# Designing a minibinder against a transposase IS200-like protein

The target is the transposase IS200-like domain-containing protein from Rhodothermales.

Target sequence: MSLPAYTDDGVVVHWLRYHVVLVTRRQRPFFEDAALAARADELIRRAAEGLGCEVAACEVRPTHVVLEVAAPSGLSPLSVATRIARGAAGPLKAESEAVRRSGAAFVHRYLVSTEAVPEGGCAAFVARVPTR

Starting binder: SQKKLEKRLEKILDRYAKKKEKGELSEKEKDIFEQILSTLSPAGSKIFEKFAKYYPENFIFLAPGAKYSLSEKDGKLILKMKSGENQAKIILN

Predicted structure:
Amino acid sequence: MSLPAYTDDGVVVHWLRYHVVLVTRRQRPFFEDAALAARADELIRRAAEGLGCEVAACEVRPTHVVLEVAAPSGLSPLSVATRIARGAAGPLKAESEAVRRSGAAFVHRYLVSTEAVPEGGCAAFVARVPTR
Amino acid sequence: SQKKLEKRLEKILDRYAKKKEKGELSEKEKDIFEQILSTLSPAGSKIFEKFAKYYPENFIFLAPGAKYSLSEKDGKLILKMKSGENQAKIILN
Repeated sequence: MSLPAYTDDGVVVHWLRYHVVLVTRRQRPFFEDAALAARADELIRRAAEGLGCEVAACEVRPTHVVLEVAAPSGLSPLSVATRIARGAAGPLKAESEAVRRSGAAFVHRYLVSTEAVPEGGCAAFVARVPTR
Repeated sequence: SQKKLEKRLEKILDRYAKKKEKGELSEKEKDIFEQILSTLSPAGSKIFEKFAKYYPENFIFLAPGAKYSLSEKDGKLILKMKSGENQAKIILN
């Protein structure tokens, strides 16, 4: 019984834009440190561009990041969020004692939306991330 | 008919789920499985509910007003979703 012919037909996905919210581990305000915030912006943009995404906006706030990207065909919204976060997290951890002591830059919980997330919705999502 | 196409989609998802349980999904197949589930999740699909345990609990994907449709072309199943001006199209055998 052969499986490849049925599962390899390809996927064409035409999502115009994703809005991604990333939250710091335990809601630690890492990015109150302006130098670290600027560095996070650079690293997030680099990670997104390395995936072939185009970054329309990246706002780094003390406990979370709001990112707007156009992603290439074939990347799921889950892959976009996880790969960008992971691509930025390693360097952030290497460059910041606060991040290292926390164990990670970002919690492994992601919000992705095809439309801008209203500020109330963003705040609610961040608030659900455990602080301990 | 729509019911026939939905049963066909369920069989495809069952095949992916079984491969995932055996650790046999390739990275491409993992992405396809996640994309199918991401297409079904925002529309409140009953099919999604059957396979929701394979979708990571730590992800929330929002696509306001999302509606999906199934069609067939050249023997292949086509799954589409629209949410405003955003769209997804997945072609499956």

Every structure here is computer-generated, and every effect on binding is predicted from those structures rather than measured.

Round 1. Problem: What happens when we swap binder aspartate 31 to glutamate in helix 2 and leucine 62 to isoleucine in strand 1? Solution: The modelled interface improves, and both swaps enter the parent sequence, the design we build on. Glu31 keeps the hydrogen bond to target Ser79 and the salt bridge to target Arg83, and adds hydrogen bonds to target Ser76, plausibly through its longer reach. Ile62, like leucine, lies against target Leu111 and Ser113 and pairs its backbone with Val112 and Thr114. Neither swap can be credited alone.

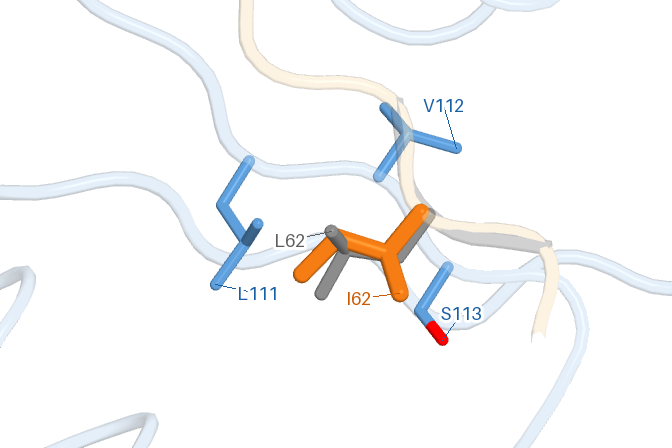
Leucine 62 (gray) to isoleucine (orange), beside target Leu111, Val112 and Ser113 (blue). Here and below, any dashes link polar atoms that lie close in one sampled model; only those that persist from model to model count as bonds in the text.

Round 2. Problem: How does the binder fare with glutamine 35 to histidine, in helix 2? Solution: It comes out behind in the prediction, so the parent sequence stands. Gln35 rests on target Val11 and Ser76. His35 leaves Val11, packs against target Leu75 and Ser76, and hydrogen-bonds to that loop's backbone. These contacts look reasonable and do not explain the setback.

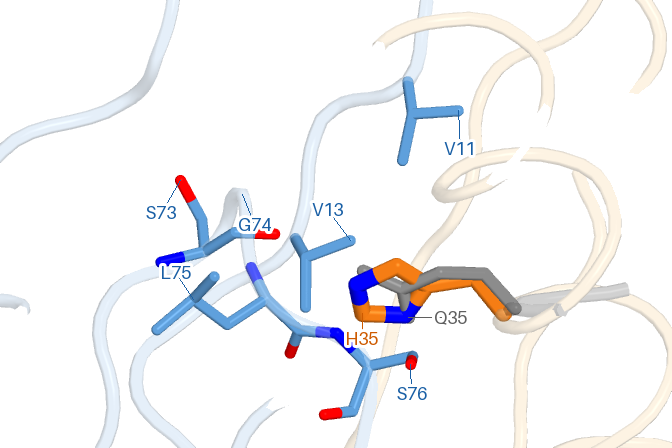
Glutamine 35 to histidine, near target Val11, Ser73, Leu75 and Ser76.

Round 3. Problem: What follows from glutamate 27 to lysine and serine 38 to histidine, both in binder helix 2? Solution: The pair is predicted to destabilize the complex greatly and is dropped. Glu27 only grazes target Arg83, and Lys27 makes no lasting contact, perhaps because like charges repel. His38 sits against target Pro77 as serine does, but binder Glu34 loses contacts with target Ser76 and Leu78, suggesting that the larger ring may displace the helix.

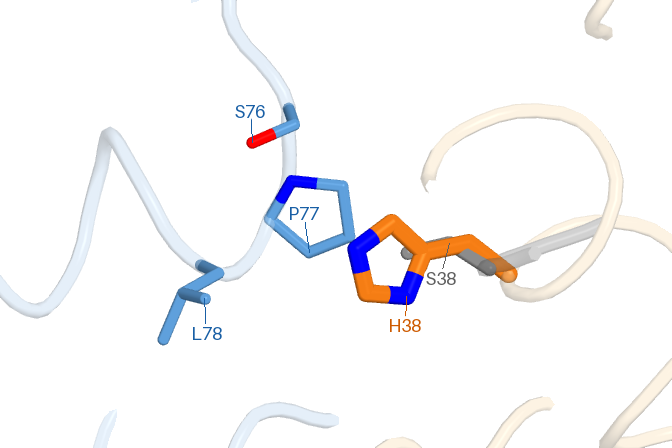
Serine 38 to histidine, with target Ser76, Pro77 and Leu78.

Round 4. Problem: Suppose the same helix takes glutamate 31 to histidine and glutamate 34 to tryptophan. What do you expect? Solution: The modelled interface deteriorates sharply, and the glutamates stay. Both hydrogen-bond to target Ser76 and Ser79, and Glu31 also pairs with target Arg83. His31 merely brushes the target, while Trp34 keeps only the packing on target Leu78. The rings seem to be poor substitutes for carboxylates facing serine hydroxyls.

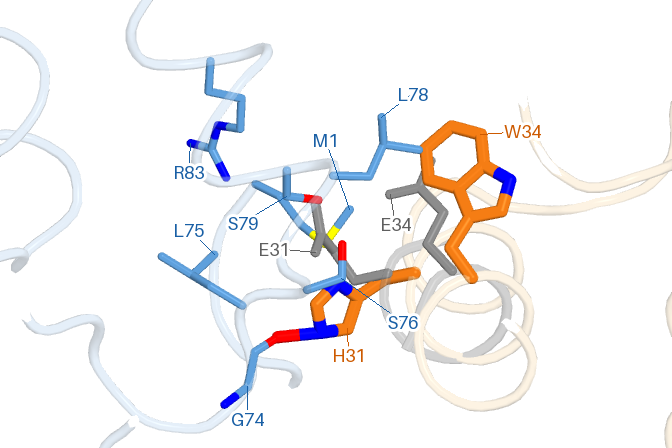
Glutamate 31 to histidine and glutamate 34 to tryptophan, with target Ser76, Leu78, Ser79 and Arg83.

Round 5. Problem: What about glutamate 31 to tyrosine with glutamine 35 to lysine, again in binder helix 2? Solution: This variant comes out far behind in the prediction and is discarded. Tyr31 touches target Ser76 but lacks glutamate's hydrogen bonds and salt bridge, a likely part of the cost. Lys35 retains target Ser76 and loses Val11. Farther away, binder Ile91 and Asn93 lose backbone hydrogen bonds to target Gly10 and Asp9.

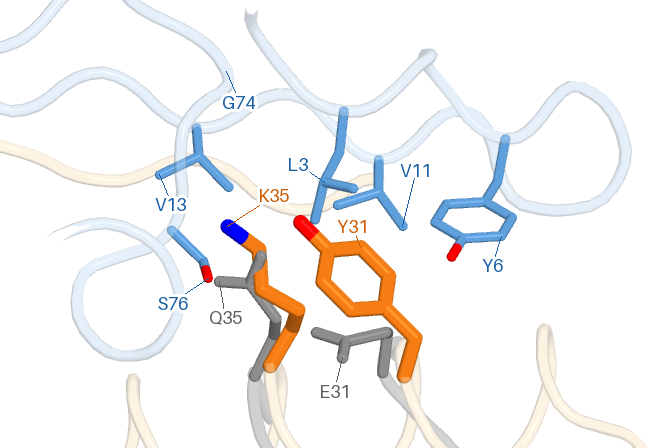
Glutamate 31 to tyrosine and glutamine 35 to lysine near target Val11 and Ser76, with the old binder overlaid on the new pose.

Round 6. Problem: What if the binder combines glutamine 35 to histidine with isoleucine 60 to glutamate, in strand 1? Solution: Together they are predicted to stabilize the complex, and both join the parent sequence. Glu60 preserves the backbone pairing with target Tyr110 and Val112 and the packing on Leu111 and Phe125, while adding a salt bridge to target Arg128. His35 keeps target Val11 and bonds to the backbone of Leu75 and Ser76. Since histidine alone falls behind in round 2, the gain points to Glu60, probably through its charge.

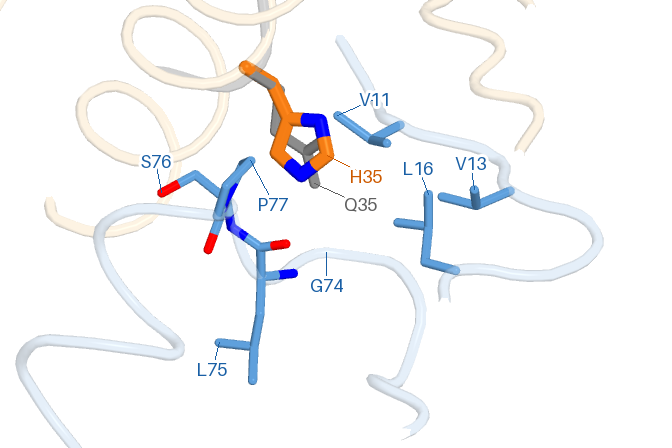
Glutamine 35 to histidine, among target Val11, Leu75, Ser76 and Pro77.

Round 7. Problem: How does the binder respond to alanine 63 to phenylalanine, in the loop after strand 1, and asparagine 86 to leucine, in strand 4? Solution: The modelled interface deteriorates severely, and neither swap is kept. The variant cannot be placed reliably, so we reason from the parent sequence. There Ala63 touches target Thr114, and Asn86 hydrogen-bonds to the backbone of target Arg17 and Thr114. Leucine's side chain cannot make such bonds, and phenylalanine may not fit.

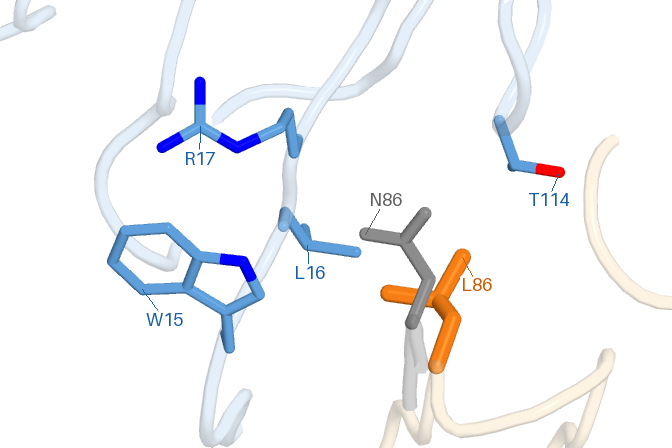
Asparagine 86 to leucine, overlaid on the earlier pose beside target Leu16, Arg17 and Thr114.

Round 8. Problem: Where binder strand 1 begins, what is the effect of asparagine 58 to leucine and phenylalanine 59 to glycine? Solution: They are predicted to destabilize the complex strongly and are rejected. Asn58 ordinarily bonds to the backbone of target His108 and Tyr110, while Phe59 covers target Pro77, Leu78, Tyr110 and Val112. The variant's arrangement is uncertain, but glycine presumably uncovers this hydrophobic patch and loosens the strand.

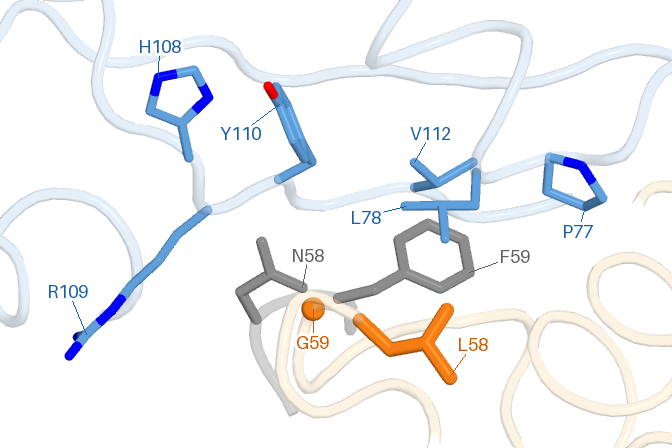
Phenylalanine 59 to glycine and asparagine 58 to leucine, with target Leu78, His108, Tyr110 and Val112.

Round 9. Problem: What does proline 64 to serine do in the binder loop after strand 1? Solution: The design comes out behind in the prediction, so proline remains. Pro64 leans on target Glu115, whereas Ser64 hardly reaches it or Thr114. Binder Arg15 and Tyr16 also lose their bonds to target Asp9. Proline's rigid ring may help hold the loop in position.

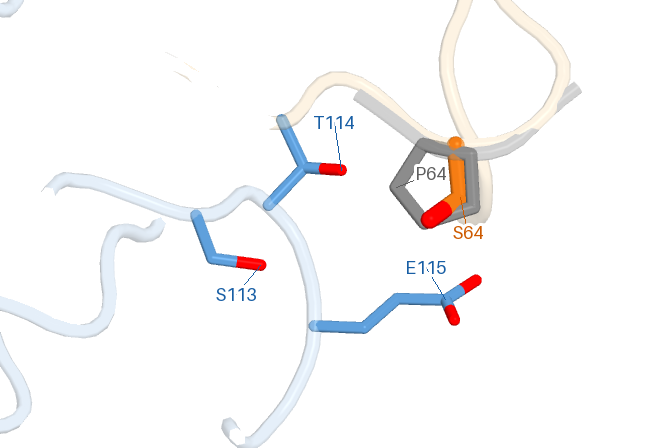
Proline 64 to serine, beside target Ser113, Thr114 and Glu115.

Round 10. Problem: Which way do isoleucine 62 to serine and asparagine 86 to tryptophan, in binder strands 1 and 4, move the prediction? Solution: The modelled interface deteriorates greatly, leaving the parent sequence unchanged. Ser62 maintains the backbone pairing but loses target Leu111. Trp86 packs against target Leu16, Tyr18 and Thr114 without asparagine's hydrogen bonds. Either loss could matter, and the added bulk apparently does not compensate.

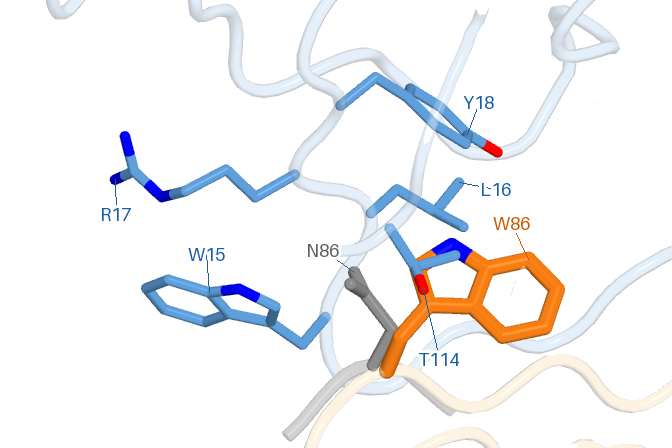
Asparagine 86 to tryptophan, with target Leu16, Arg17, Tyr18 and Thr114.

Round 11. Problem: What results from binder arginine 15 to histidine, in helix 1, and proline 64 to alanine? Solution: The variant lands far behind in the prediction and is set aside. No dependable bound structure emerges. Histidine, shorter and mostly neutral, is unlikely to preserve Arg15's salt bridge with target Asp9, and alanine removes the ring resting on target Glu115.

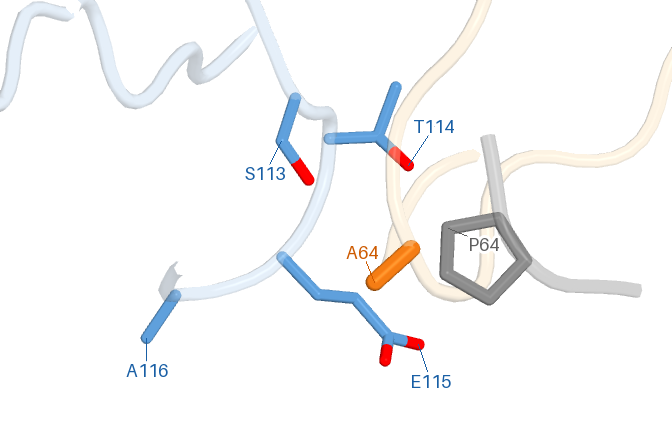
Proline 64 to alanine, overlaid on the earlier pose near target Thr114 and Glu115.

Round 12. Problem: How would you judge isoleucine 62 to leucine together with alanine 88 to glycine, in binder strand 4? Solution: The swaps are predicted to destabilize the complex severely, and we keep neither. The variant's contacts cannot be trusted. In the parent sequence, Ile62 meets target Leu111 and Ser113, while Ala88 only skims target Val12 and Val13. Leucine makes those same contacts in the starting binder, so a strand loosened by glycine is a plausible but unproven cause.

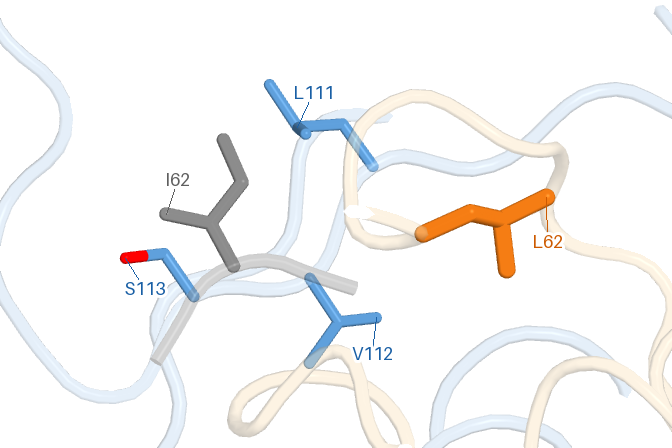
Isoleucine 62 to leucine, overlaid on the earlier pose with target Leu111, Val112 and Ser113.

Round 13. Problem: What comes of isoleucine 32 to alanine, in binder helix 2? Solution: The modelled interface deteriorates, and isoleucine is retained. Ile32 presses against target Asp9, whereas Ala32 finds no consistent partner. Binder Arg15 and Tyr16 lose that aspartate too, and binder Glu31 loses a hydrogen bond to target Ser76. The larger side chain may help position the target's Asp9 loop.

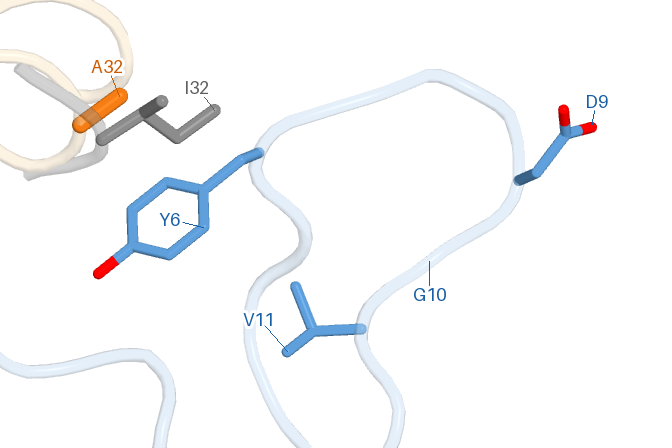
Isoleucine 32 to alanine, near target Tyr6, Asp9 and Val11.

Round 14. Problem: How does phenylalanine 59 to valine play out in binder strand 1? Solution: Valine comes out ahead in the prediction and enters the parent sequence. It gives up target Pro77 but still covers Leu78, Tyr110 and Val112, and binder Tyr55 now reaches target Leu78. Binder Asn58 and Glu60 lose packing on target Arg109 and Phe125, respectively. Unlike round 8's glycine, valine offers a hydrophobic side chain and favors strands, which may explain the gain.

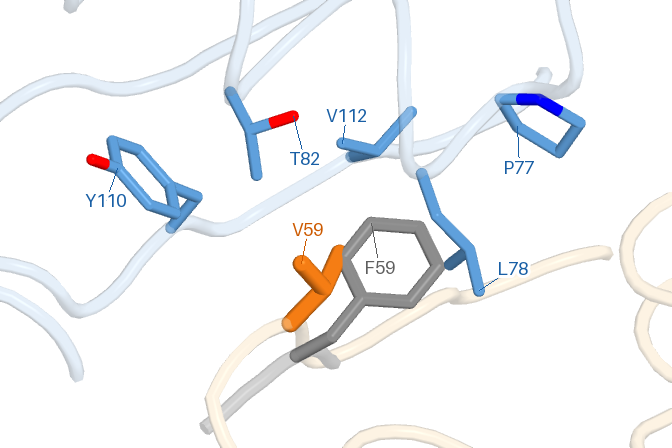
Phenylalanine 59 to valine, facing target Pro77, Leu78, Tyr110 and Val112.

Round 15. Problem: What happens with tyrosine 16 to asparagine in binder helix 1 and isoleucine 91 to serine in strand 4? Solution: This combination is predicted to destabilize the complex and is not carried forward. The shorter Asn16 loses the hydrogen bond to target Asp9, and binder Arg15's salt bridge disappears as well. Ser91 keeps its backbone bond to target Gly10 but loses the packing on Val12. Reduced reach at either position may contribute.

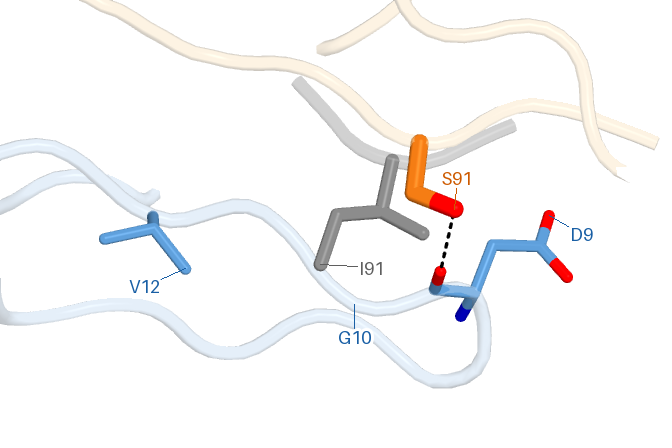
Isoleucine 91 to serine, beside target Asp9, Gly10 and Val12.

Round 16. Problem: What do you predict for phenylalanine 61 to methionine, in binder strand 1? Solution: The two come out about level in the prediction, and the parent sequence keeps phenylalanine. Met61 still touches target Tyr18, Pro77 and Val112, losing Thr114, while binder His35 rearranges its contacts. A flexible hydrophobic chain appears to fill this site about as well as a ring.

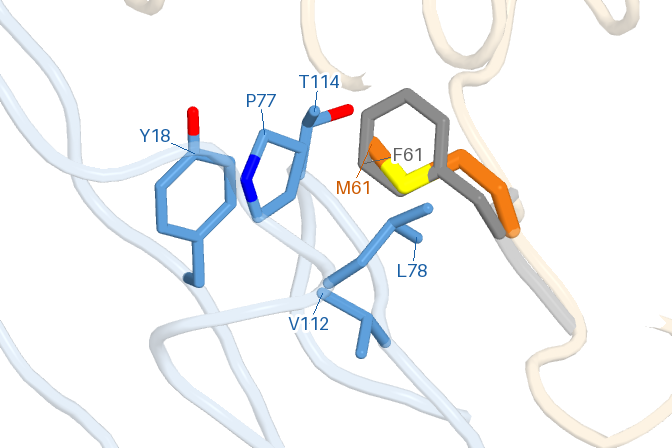
Phenylalanine 61 to methionine, among target Tyr18, Pro77, Val112 and Thr114.

The best design is that of round 14, which comes out far ahead of the start in the prediction. It carries aspartate 31 to glutamate, glutamine 35 to histidine, phenylalanine 59 to valine, isoleucine 60 to glutamate and leucine 62 to isoleucine.

Final binder: SQKKLEKRLEKILDRYAKKKEKGELSEKEKEIFEHILSTLSPAGSKIFEKFAKYYPENVEFIAPGAKYSLSEKDGKLILKMKSGENQAKIILN

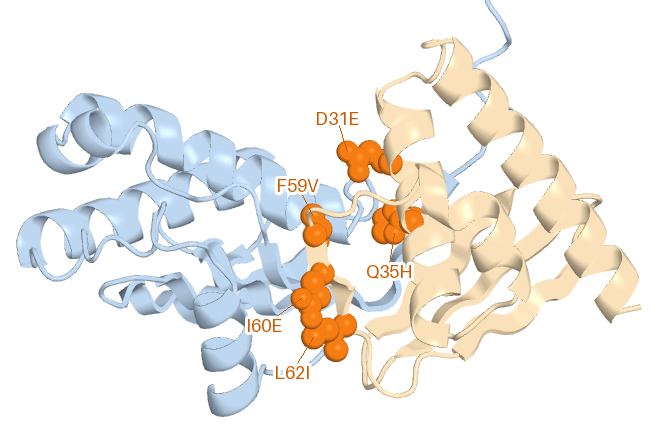
The final complex, with the target pale blue, the binder pale orange and the side chains changed from the start as orange spheres.

What, then, does this target want? The predictions favor a binder that pairs backbones along two target strands: strand 1 with target Tyr110 to Thr114, and strand 4 with target Gly10 to Trp15. Along binder strand 1, they favor compact, hydrophobic valine at 59, glutamate at 60 facing target Arg128, phenylalanine or methionine at 61, and a branched hydrophobic side chain at 62. Just beyond it, proline is preferred at 64.

In binder helix 2, the favored design places Glu31 and Glu34 against target Ser76 and Ser79; His35 lies alongside, with no demonstrated benefit of its own. Binder Arg15, Tyr16 and Ile32 surround target Asp9, while binder Asn86 bonds to the target backbone and Ile91 covers target Val12.

The predictions disfavor trimming binder position 32 to alanine or replacing Pro64. On the less certain evidence of paired swaps, they also discourage rings at binder positions 31, 34, 38 and 63, lysine at 27, hydrophobic replacements for Asn86, shorter side chains at 15, 16 and 91, and glycine in either pairing strand.